Minibinder designs against a Cysteiniphilum nucleotidyltransferase domain protein

A phenylalanine on a short helical stretch offered an aromatic ring to an incoming binder. It belonged to the target, a nucleotidyltransferase domain-containing protein from Cysteiniphilum. All structures and binding effects described here came from computational prediction, and none from an experiment.

Target sequence, possibly one domain of the protein: MLLRDKDHKLLVVLANNTIKTPCEIWVYGSRVDGSAHEASDLDLVIRSHDLKPLHTSELQAFKEAIQISNIPILVQVLDWARIPKVFHENILKRYAILKPLS

Starting binder, 70 residues: SEERKKELEKIIMKLYNLYAQNKVTLELIDEMKKSAKKLYEKDPEDEVMANHYNFFLDIYAKAKRQIARQ

Co-folded model of the target and the binder:
Amino acid sequence: MLLRDKDHKLLVVLANNTIKTPCEIWVYGSRVDGSAHEASDLDLVIRSHDLKPLHTSELQAFKEAIQISNIPILVQVLDWARIPKVFHENILKRYAILKPLS
Amino acid sequence: SEERKKELEKIIMKLYNLYAQNKVTLELIDEMKKSAKKLYEKDPEDEVMANHYNFFLDIYAKAKRQIARQ
């Protein structure tokens, strides 16, 4: 229910190909809180190693790579450094690691 | 200003909570969008305000899709 293995593996490959800054990628939202269904959005947040903003070109390249892929669900991608700190508290309540730091 | 940043954060969290509870309506979120835009326009060169407004727009888009699926 959370994510098909092949989509998970593909997302890691796409991230590695487009984001050169060391980072971790987390899943939050419905796919980690038990309320998701097969067509639910996949909510991702990227956390650079130093927690500074990612270069917009890296973020955009990752989003574009996802857009042209065969992943059959809508994937939202956020930059941890560019969302309000109050929302960090929300994500920290429940998340899963899609891509460990690398 | 710090006051406007906090006000926009409150609008963001209100929208997200409504979205998460499946309680959004187009009338409500359009009013919230007008308020968020007005706050952003007071500090358009502030990077934090721009980031907050962009995040609001991301949630607004999710809310609109939720409404359309009803």
């Amino acid at each position: 229910m959370l994510l098909r293995d092949k989509d998970h593996k593909l997302l890691v490959v796409l991230a590695n190909n487009t984001i050169k800054t060391p980072c971790e990628i987390w899943v939050y939202g419905s796919r980690v809180d038990g309320s998701a269904h097969e067509a639910s959005d996949l909510d991702l947040v990227i956390r650079s190693h130093d927690l500074k903003p990612l270069h917009t070109s890296e973020l955009q390249a990752f989003k574009e790579a996802i857009q042209i892929s065969n992943i059959p669900i809508l994937v939202q991608v956020l930059d941890w450094a560019r969302i309000p700190k109050v929302f960090h508290e929300n994500i920290l309540k429940r998340y899963a690691i899609l891509k460990p730091l690398s | 200003s710090e006051e406007r940043k906090k006000e926009l954060e409150k609008i963001i969290m209100k929208l997200y909570n409504l979205y998460a509870q499946n309680k959004v309506t187009l009338e409500l979120i359009d009013e919230m969008k007008k308020s968020a835009k007005k706050l952003y326009e007071k500090d358009p060169e502030d990077e934090v305000m721009a980031n907050h407004y962009n995040f609001f727009l991301d949630i607004y888009a999710k809310a609109k899709r939720q409404i359309a699926r009803q």

That phenylalanine, Phe87, formed a nonpolar patch with the target's Leu78, Ile83, Pro84 and Val86, flanked by Arg82 and by the acidic Asp41 and Asp43. From the binder's first helix, Glu9 met Pro84, Met13 met Val86 and Phe87, and Tyr16 met Phe87. From its third helix, Asn51 lay against Arg82, His52 against Pro84 and Phe55 across the patch, while Lys62 and Arg65 faced the aspartates. Each design below changed binder residues in the current lead, the best design up to that point.

The first design had aspartate in place of Asn51. Versus the starting binder, it was predicted to bind better. Asparagine had simply rested against the target's Arg82. Aspartate, similar in size but negatively charged, kept that contact and added a salt bridge, the likely source of the gain. The binder's His52 also reached the target's Ile83. This design became the current lead.

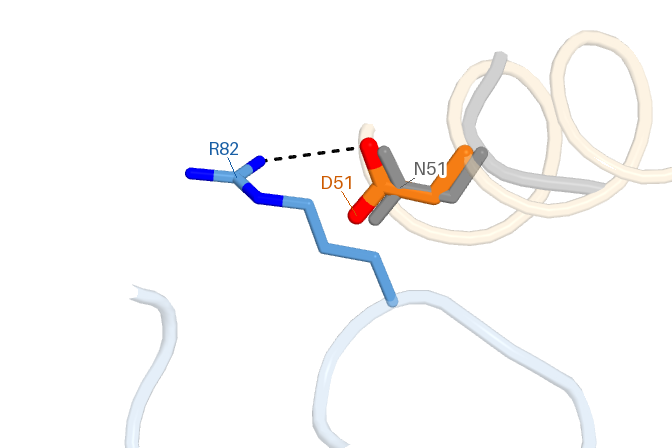
Aspartate in place of Asn51 beside the target's Arg82, with the old side chain gray, the new one orange and target residues blue. These views use one predicted model apiece and draw its polar contacts as dashes; the text counts only contacts that most of the models share.

The consequence of arginine in place of Lys62 was weaker predicted binding. Lysine had formed salt bridges with the target's Asp41 and Asp43. Arginine held Asp43, hydrogen-bonded to Tyr28 and touched Gln76, but let go of Asp41, and the binder's His52 lost Ile83. Lysine's compact charged tip probably fitted between the aspartates better than arginine's broad one, so lysine stayed.

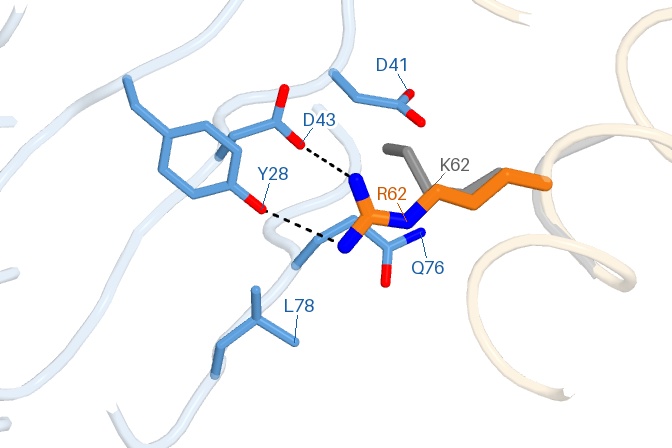
Arginine in place of Lys62, with the target's Tyr28, Asp41, Asp43 and Gln76.

With arginine in place of Glu9, valine in place of Ile12, methionine in place of Phe55 and tyrosine in place of Arg65, the modelled interaction was strongly disfavored. The variant could not be placed reliably on the target, so its contacts were unknown. Tyrosine could not have supplied Arg65's salt bridge to the target's Asp41, but no single change could be blamed. The lead stood.

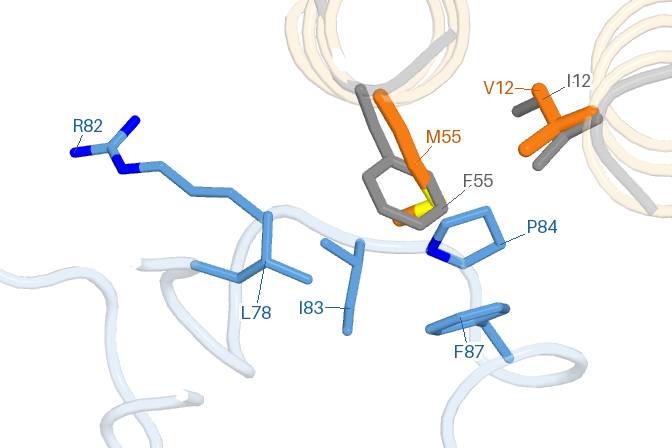
Methionine in place of Phe55 and valine in place of Ile12, overlaid on the earlier pose near the target's Leu78, Pro84 and Phe87.

The next design had methionine in place of Glu9, leucine in place of Tyr19, isoleucine in place of Lys62 and lysine in place of Arg69. Versus the current lead, it was predicted to bind far worse, and its position was uncertain. Tyr19 and Arg69 had contributed little or no contact. Replacing Lys62 with a nonpolar side chain beside the target's aspartates was a plausible cause, though not an isolated one.

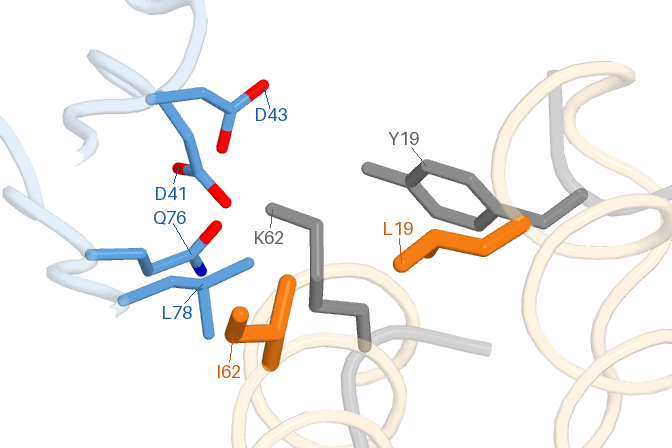
Isoleucine in place of Lys62 and leucine in place of Tyr19, with the target's Asp41, Asp43 and Gln76.

Tryptophan in place of Met13, methionine in place of Tyr16, tryptophan in place of Asp51 and serine in place of Arg65 together greatly weakened predicted binding. No dependable arrangement emerged. The changes altered side chains lying against the target's Phe87 and removed the charges paired with its Arg82 and, at position 65, its Asp41. Any of these could have mattered, and none was kept.

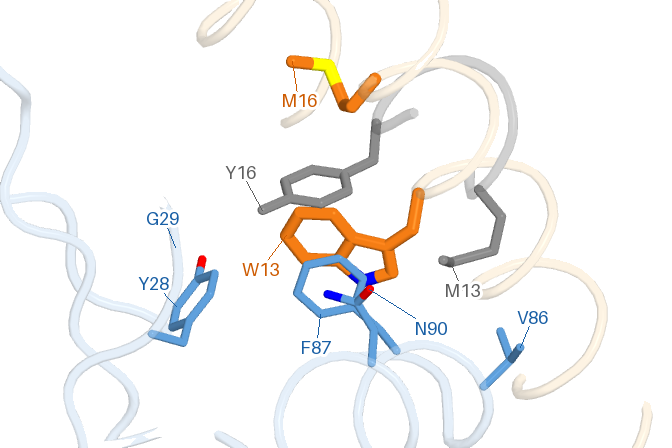
Methionine in place of Tyr16 and tryptophan in place of Met13, overlaid on the earlier pose near the target's Val86, Phe87 and Asn90.

Under the variant with leucine in place of Met13, the computed interaction was disfavored. Methionine had lain against the target's Val86 and Phe87, whereas leucine only grazed Val86 and Asn90. Both are hydrophobic, so the difference probably lay in the reach and flexibility of methionine's unbranched chain. Met13 remained.

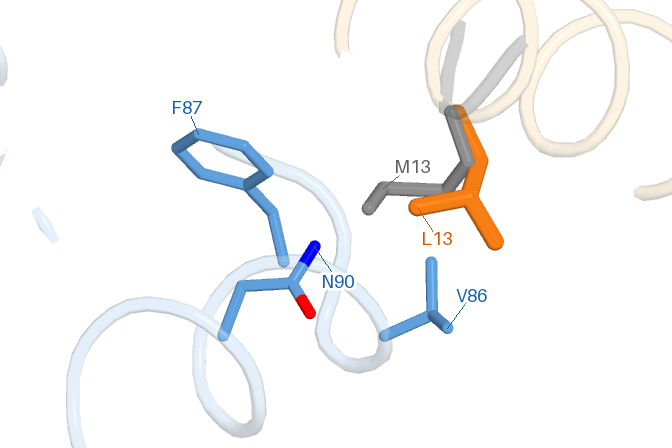
Leucine in place of Met13, with the target's Val86, Phe87 and Asn90.

Versus the current lead, tryptophan in place of His52 was predicted to bind better. Its partners were the same as histidine's, the target's Ile83 and Pro84, while the binder's Lys62 picked up Gln76. The larger, more hydrophobic ring presumably covered that surface more fully, and aromatic rings often stack well against proline. This became the current lead.

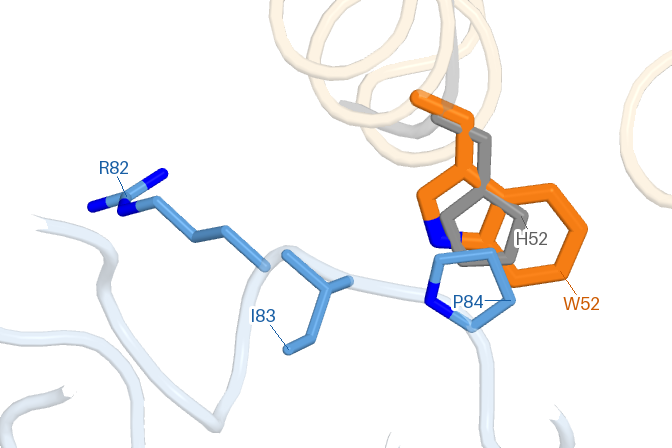
Tryptophan in place of His52, with the target's Arg82, Ile83 and Pro84.

The consequence of valine in place of Met13 was weaker modelled binding. Valine still touched the target's Phe87 but lost Val86, and a new contact between the binder's Ile12 and Phe87 did not compensate. As with leucine, a shorter, branched side chain seemed unable to span the surface methionine had covered. The change was dropped.

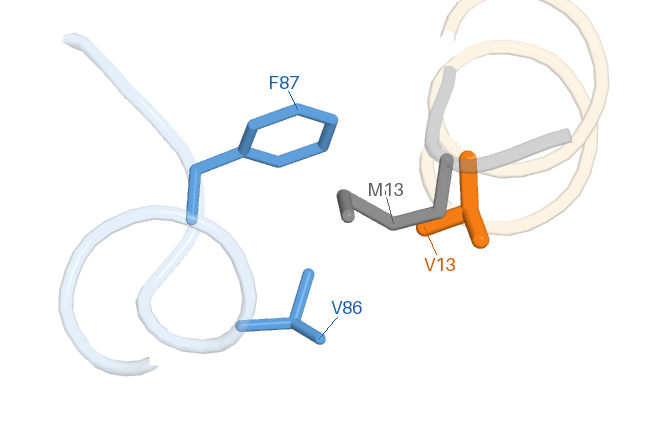
Valine in place of Met13, with the target's Val86 and Phe87.

With phenylalanine in place of Glu9, lysine in place of Asp51, isoleucine in place of Phe55 and glutamate in place of Arg65, the predicted interaction was strongly disfavored. The binder's location was unresolved. In the lead's arrangement, Lys51 would have faced the target's Arg82 and Glu65 its Asp41, turning attraction into repulsion. That was a reasonable explanation, although the nonpolar changes could also have contributed. The lead was retained.

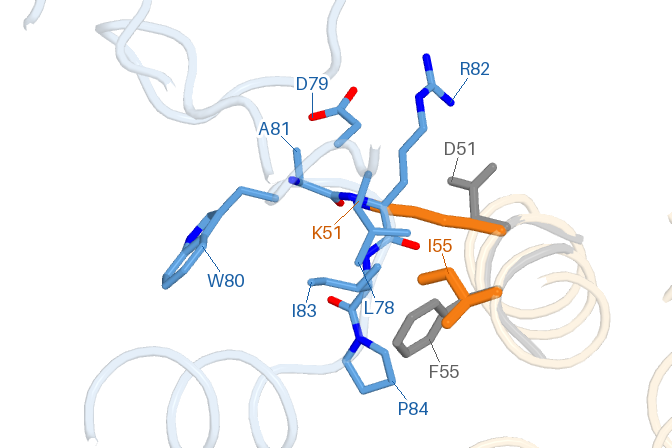
Isoleucine in place of Phe55 and lysine in place of Asp51, overlaid on the earlier pose near the target's Leu78, Arg82, Ile83 and Pro84.

Another design had aspartate in place of Ile12, tyrosine in place of Trp52, leucine in place of Phe55 and glutamate in place of Asp58. Versus the current lead, it was expected to bind far worse, with no trustworthy placement. Ile12 and Asp58 had been marginal contacts, while Trp52 and Phe55 had covered the target's nonpolar patch. Smaller side chains there, or a new charge near its Pro84, might have been responsible. None of this was adopted.

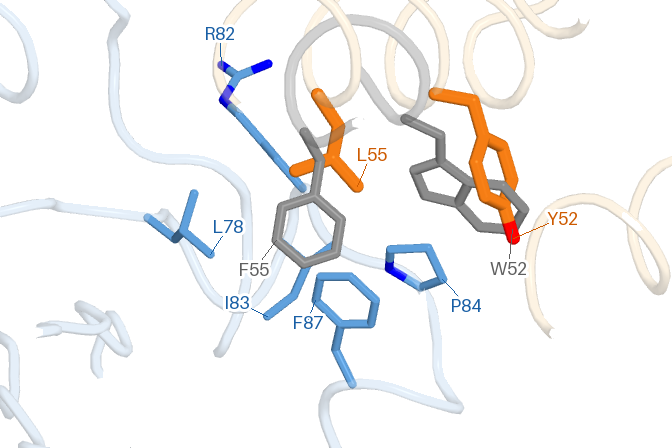
Leucine in place of Phe55 and tyrosine in place of Trp52, with the target's Leu78, Ile83, Pro84 and Phe87.

Leucine in place of Lys5, alanine in place of Glu9, arginine in place of Ala20 and leucine in place of Phe55 together strengthened predicted binding. Position 5 stayed clear of the target, and Ala9 kept Pro84 while losing Val86. Arg20 reached where alanine had not, lying against the target's Gly29 and forming a salt bridge with Asp33. Leu55 kept phenylalanine's partners, Leu78, Ile83, Pro84 and Phe87, so leucine alone was unlikely to explain the preceding result.

Elsewhere, the binder's Met13 and Tyr16 gained the target's Asn90 and its Ile59 gained Phe87, while Arg65 lost Leu74. The new salt bridge and a closer fit were both plausible contributors, but the credit could not be divided. All four changes entered the current lead.

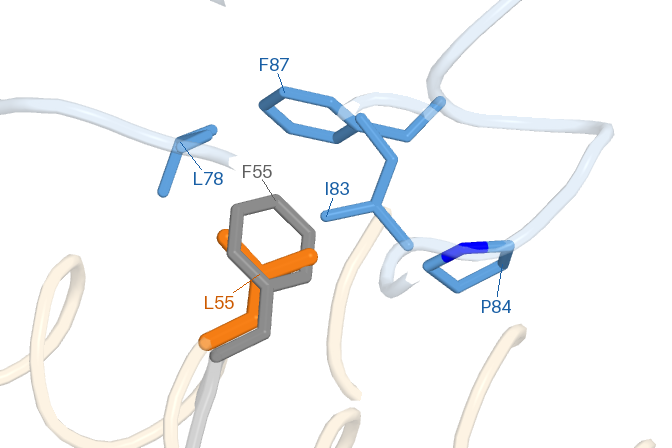
Leucine in place of Phe55, with the target's Leu78, Ile83, Pro84 and Phe87.

Under the variant with histidine in place of Lys62, the computed interaction was strongly disfavored. Histidine hydrogen-bonded to the target's Asp41 and lay against it and Gln76, but the salt bridges to Asp41 and Asp43 vanished. Being shorter and mostly uncharged, it seemed an even poorer match for this acidic pair than arginine had been. Lys62 stayed.

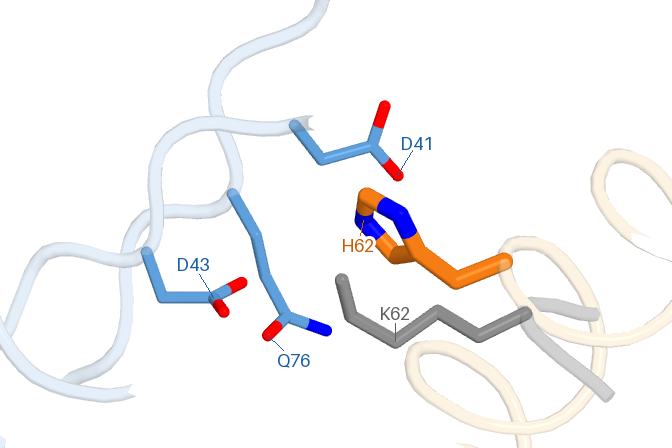
Histidine in place of Lys62, with the target's Asp41, Asp43 and Gln76.

Versus the current lead, glutamine in place of Leu26 was predicted to bind about equally well. Neither side chain, on the binder's second helix, made a lasting contact with the target, which probably explained the indifference. The lead kept leucine.

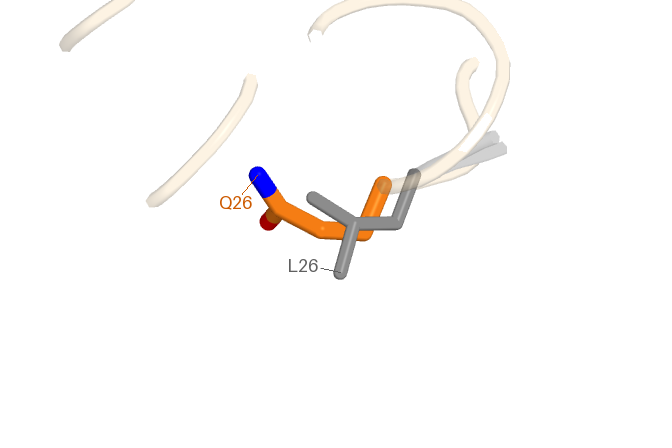
Glutamine in place of Leu26, with no target residue near enough to be drawn.

Glycine in place of Ala61 roughly preserved modelled binding. Although next to Lys62 on the third helix, this position did not engage the target before or after. Glycine tends to destabilize helices, but no clear cost appeared here. Alanine remained.

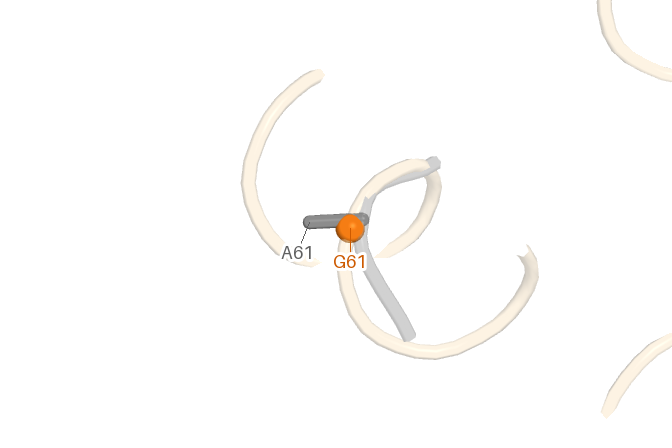
Glycine in place of Ala61, with no target residue close enough to appear.

With methionine in place of Ala9, aspartate in place of Tyr16, tyrosine in place of Arg20 and phenylalanine in place of Leu55, the predicted interaction was strongly disfavored. No credible complex was obtained. Phenylalanine had served at position 55 in earlier leads, so suspicion fell more on the first helix, which lost its ring against the target's Phe87 and Asn90 and its charge opposite Asp33. The lead did not change.

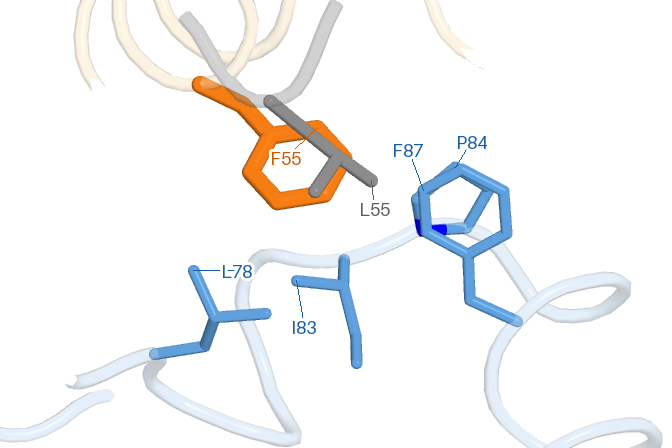
Phenylalanine in place of Leu55, with the target's Leu78, Ile83, Pro84 and Phe87.

The following design had asparagine in place of Ile12, glutamate in place of Arg20, valine in place of Ile59 and phenylalanine in place of Arg65. Versus the current lead, it was predicted to bind far worse, without a well-defined position. Both isoleucines had touched the target's Phe87, and the arginines had paired with its Asp33 and Asp41. Nonpolar contact and charge pairing were probably both disturbed, and the design was set aside.

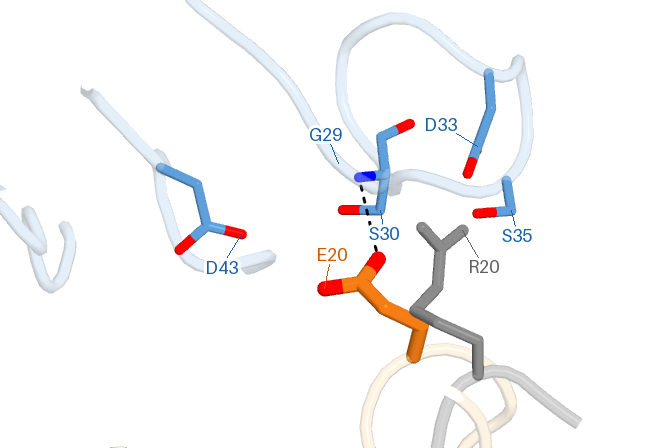
Glutamate in place of Arg20, with the target's Gly29, Ser30, Asp33 and Ser35.

The consequence of alanine in place of Lys42 was essentially unchanged predicted binding. This second-helix position lay away from the interface in both versions. The binder's Arg65 regained the target's Leu74, to no evident benefit, and lysine was kept.

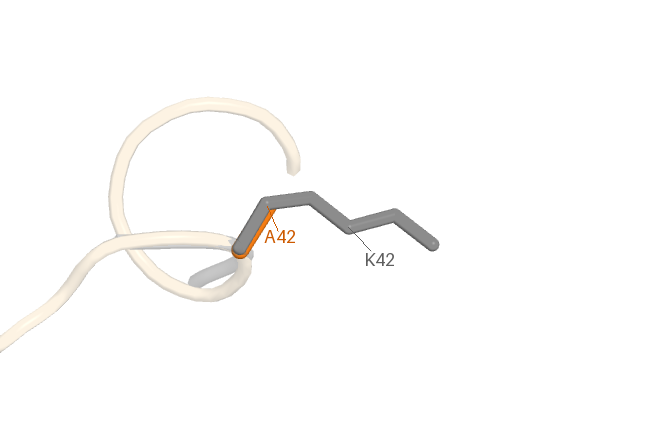
Alanine in place of Lys42, with no target residue within drawing range.

Under the variant with methionine in place of Leu55, the computed interaction was about the same. Methionine met the same target residues, Leu78, Ile83, Pro84 and Phe87. The binder's Ile12 gained Pro84 and Arg65 gained Leu74, while Met13 and Tyr16 lost Asn90 and Ile59 lost Phe87. The patch appeared to accept more than one hydrophobic shape, with small adjustments around it. Leu55 remained.

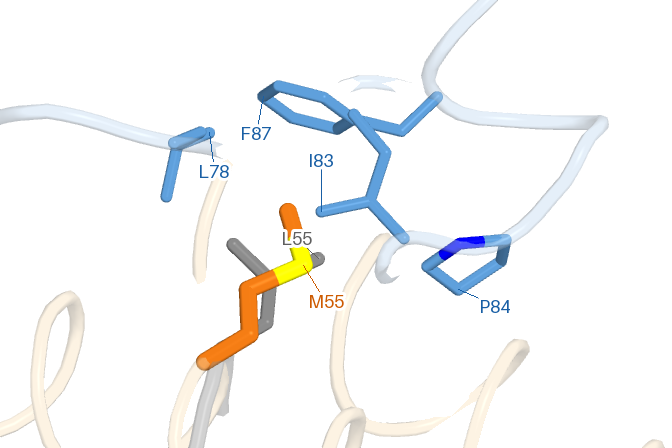
Methionine in place of Leu55, with the target's Leu78, Ile83, Pro84 and Phe87.

A further design had glutamate in place of each of Asp51, Asp58 and Ile59, and threonine in place of Arg65. Versus the current lead, it was predicted to bind far worse. Glu51 kept the salt bridge to the target's Arg82, Glu58 made one to its Lys63, Glu59 hydrogen-bonded to Gln76, and the binder's Tyr16 reached Tyr28. However, positions 55 and 59 both lost the target's Phe87, and positions 62 and 65 both lost its Asp41. The new contacts apparently could not make up for those losses, and the changes were discarded.

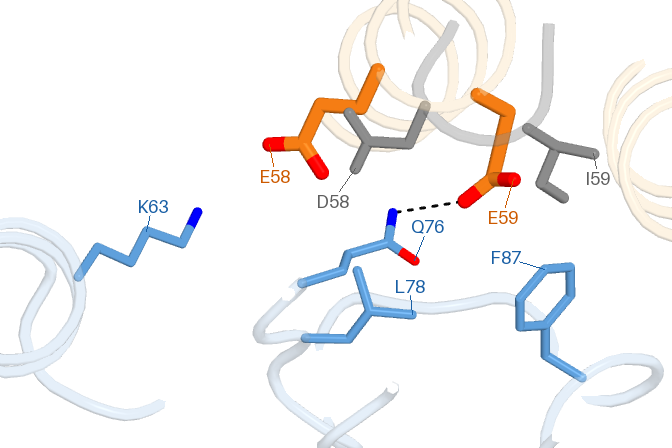
Glutamate in place of Asp58 and of Ile59, with the target's Lys63, Gln76, Leu78 and Phe87.

The best design overall was the lead carrying Leu5, Ala9, Arg20, Asp51, Trp52 and Leu55. It was predicted to bind far better than the starting binder, with a confidently modelled interface.

Final sequence: SEERLKELAKIIMKLYNLYRQNKVTLELIDEMKKSAKKLYEKDPEDEVMADWYNLFLDIYAKAKRQIARQ

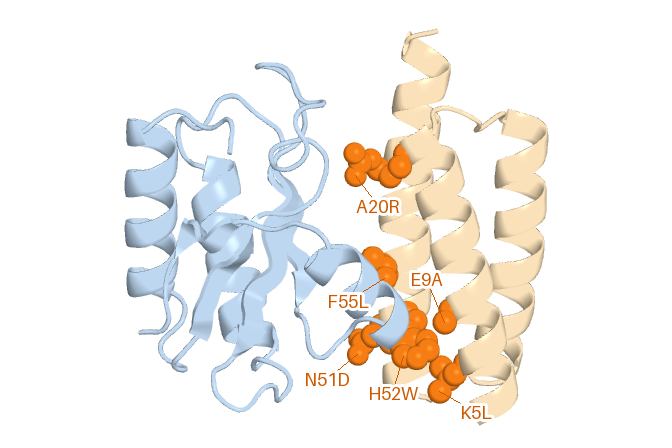
The whole final complex, with the target pale blue, the binder pale orange and side chains that differ from the start as orange spheres.

The predictions favored a hydrophobic center with matched charges around it. The binder's Ile12, Met13, Tyr16, Leu55 and Ile59 surrounded the target's Phe87. Position 13 preferred long, flexible methionine, position 55 accepted leucine or methionine, and position 52 favored a large aromatic ring over the target's Ile83 and Pro84. At the edges, the predictions favored aspartate at 51 opposite Arg82 and lysine at 62 between Asp41 and Asp43. Arginines at 20 and 65 paired with Asp33 and Asp41, although neither was tested alone.

The predictions argued against leucine or valine at 13 and against arginine or histidine at 62. Less directly, since these changes came in groups, they argued against reversing the paired charges or putting polar side chains in place of the hydrophobic ones around Phe87. Single changes away from the interface, at 26, 42 and 61, made little predicted difference.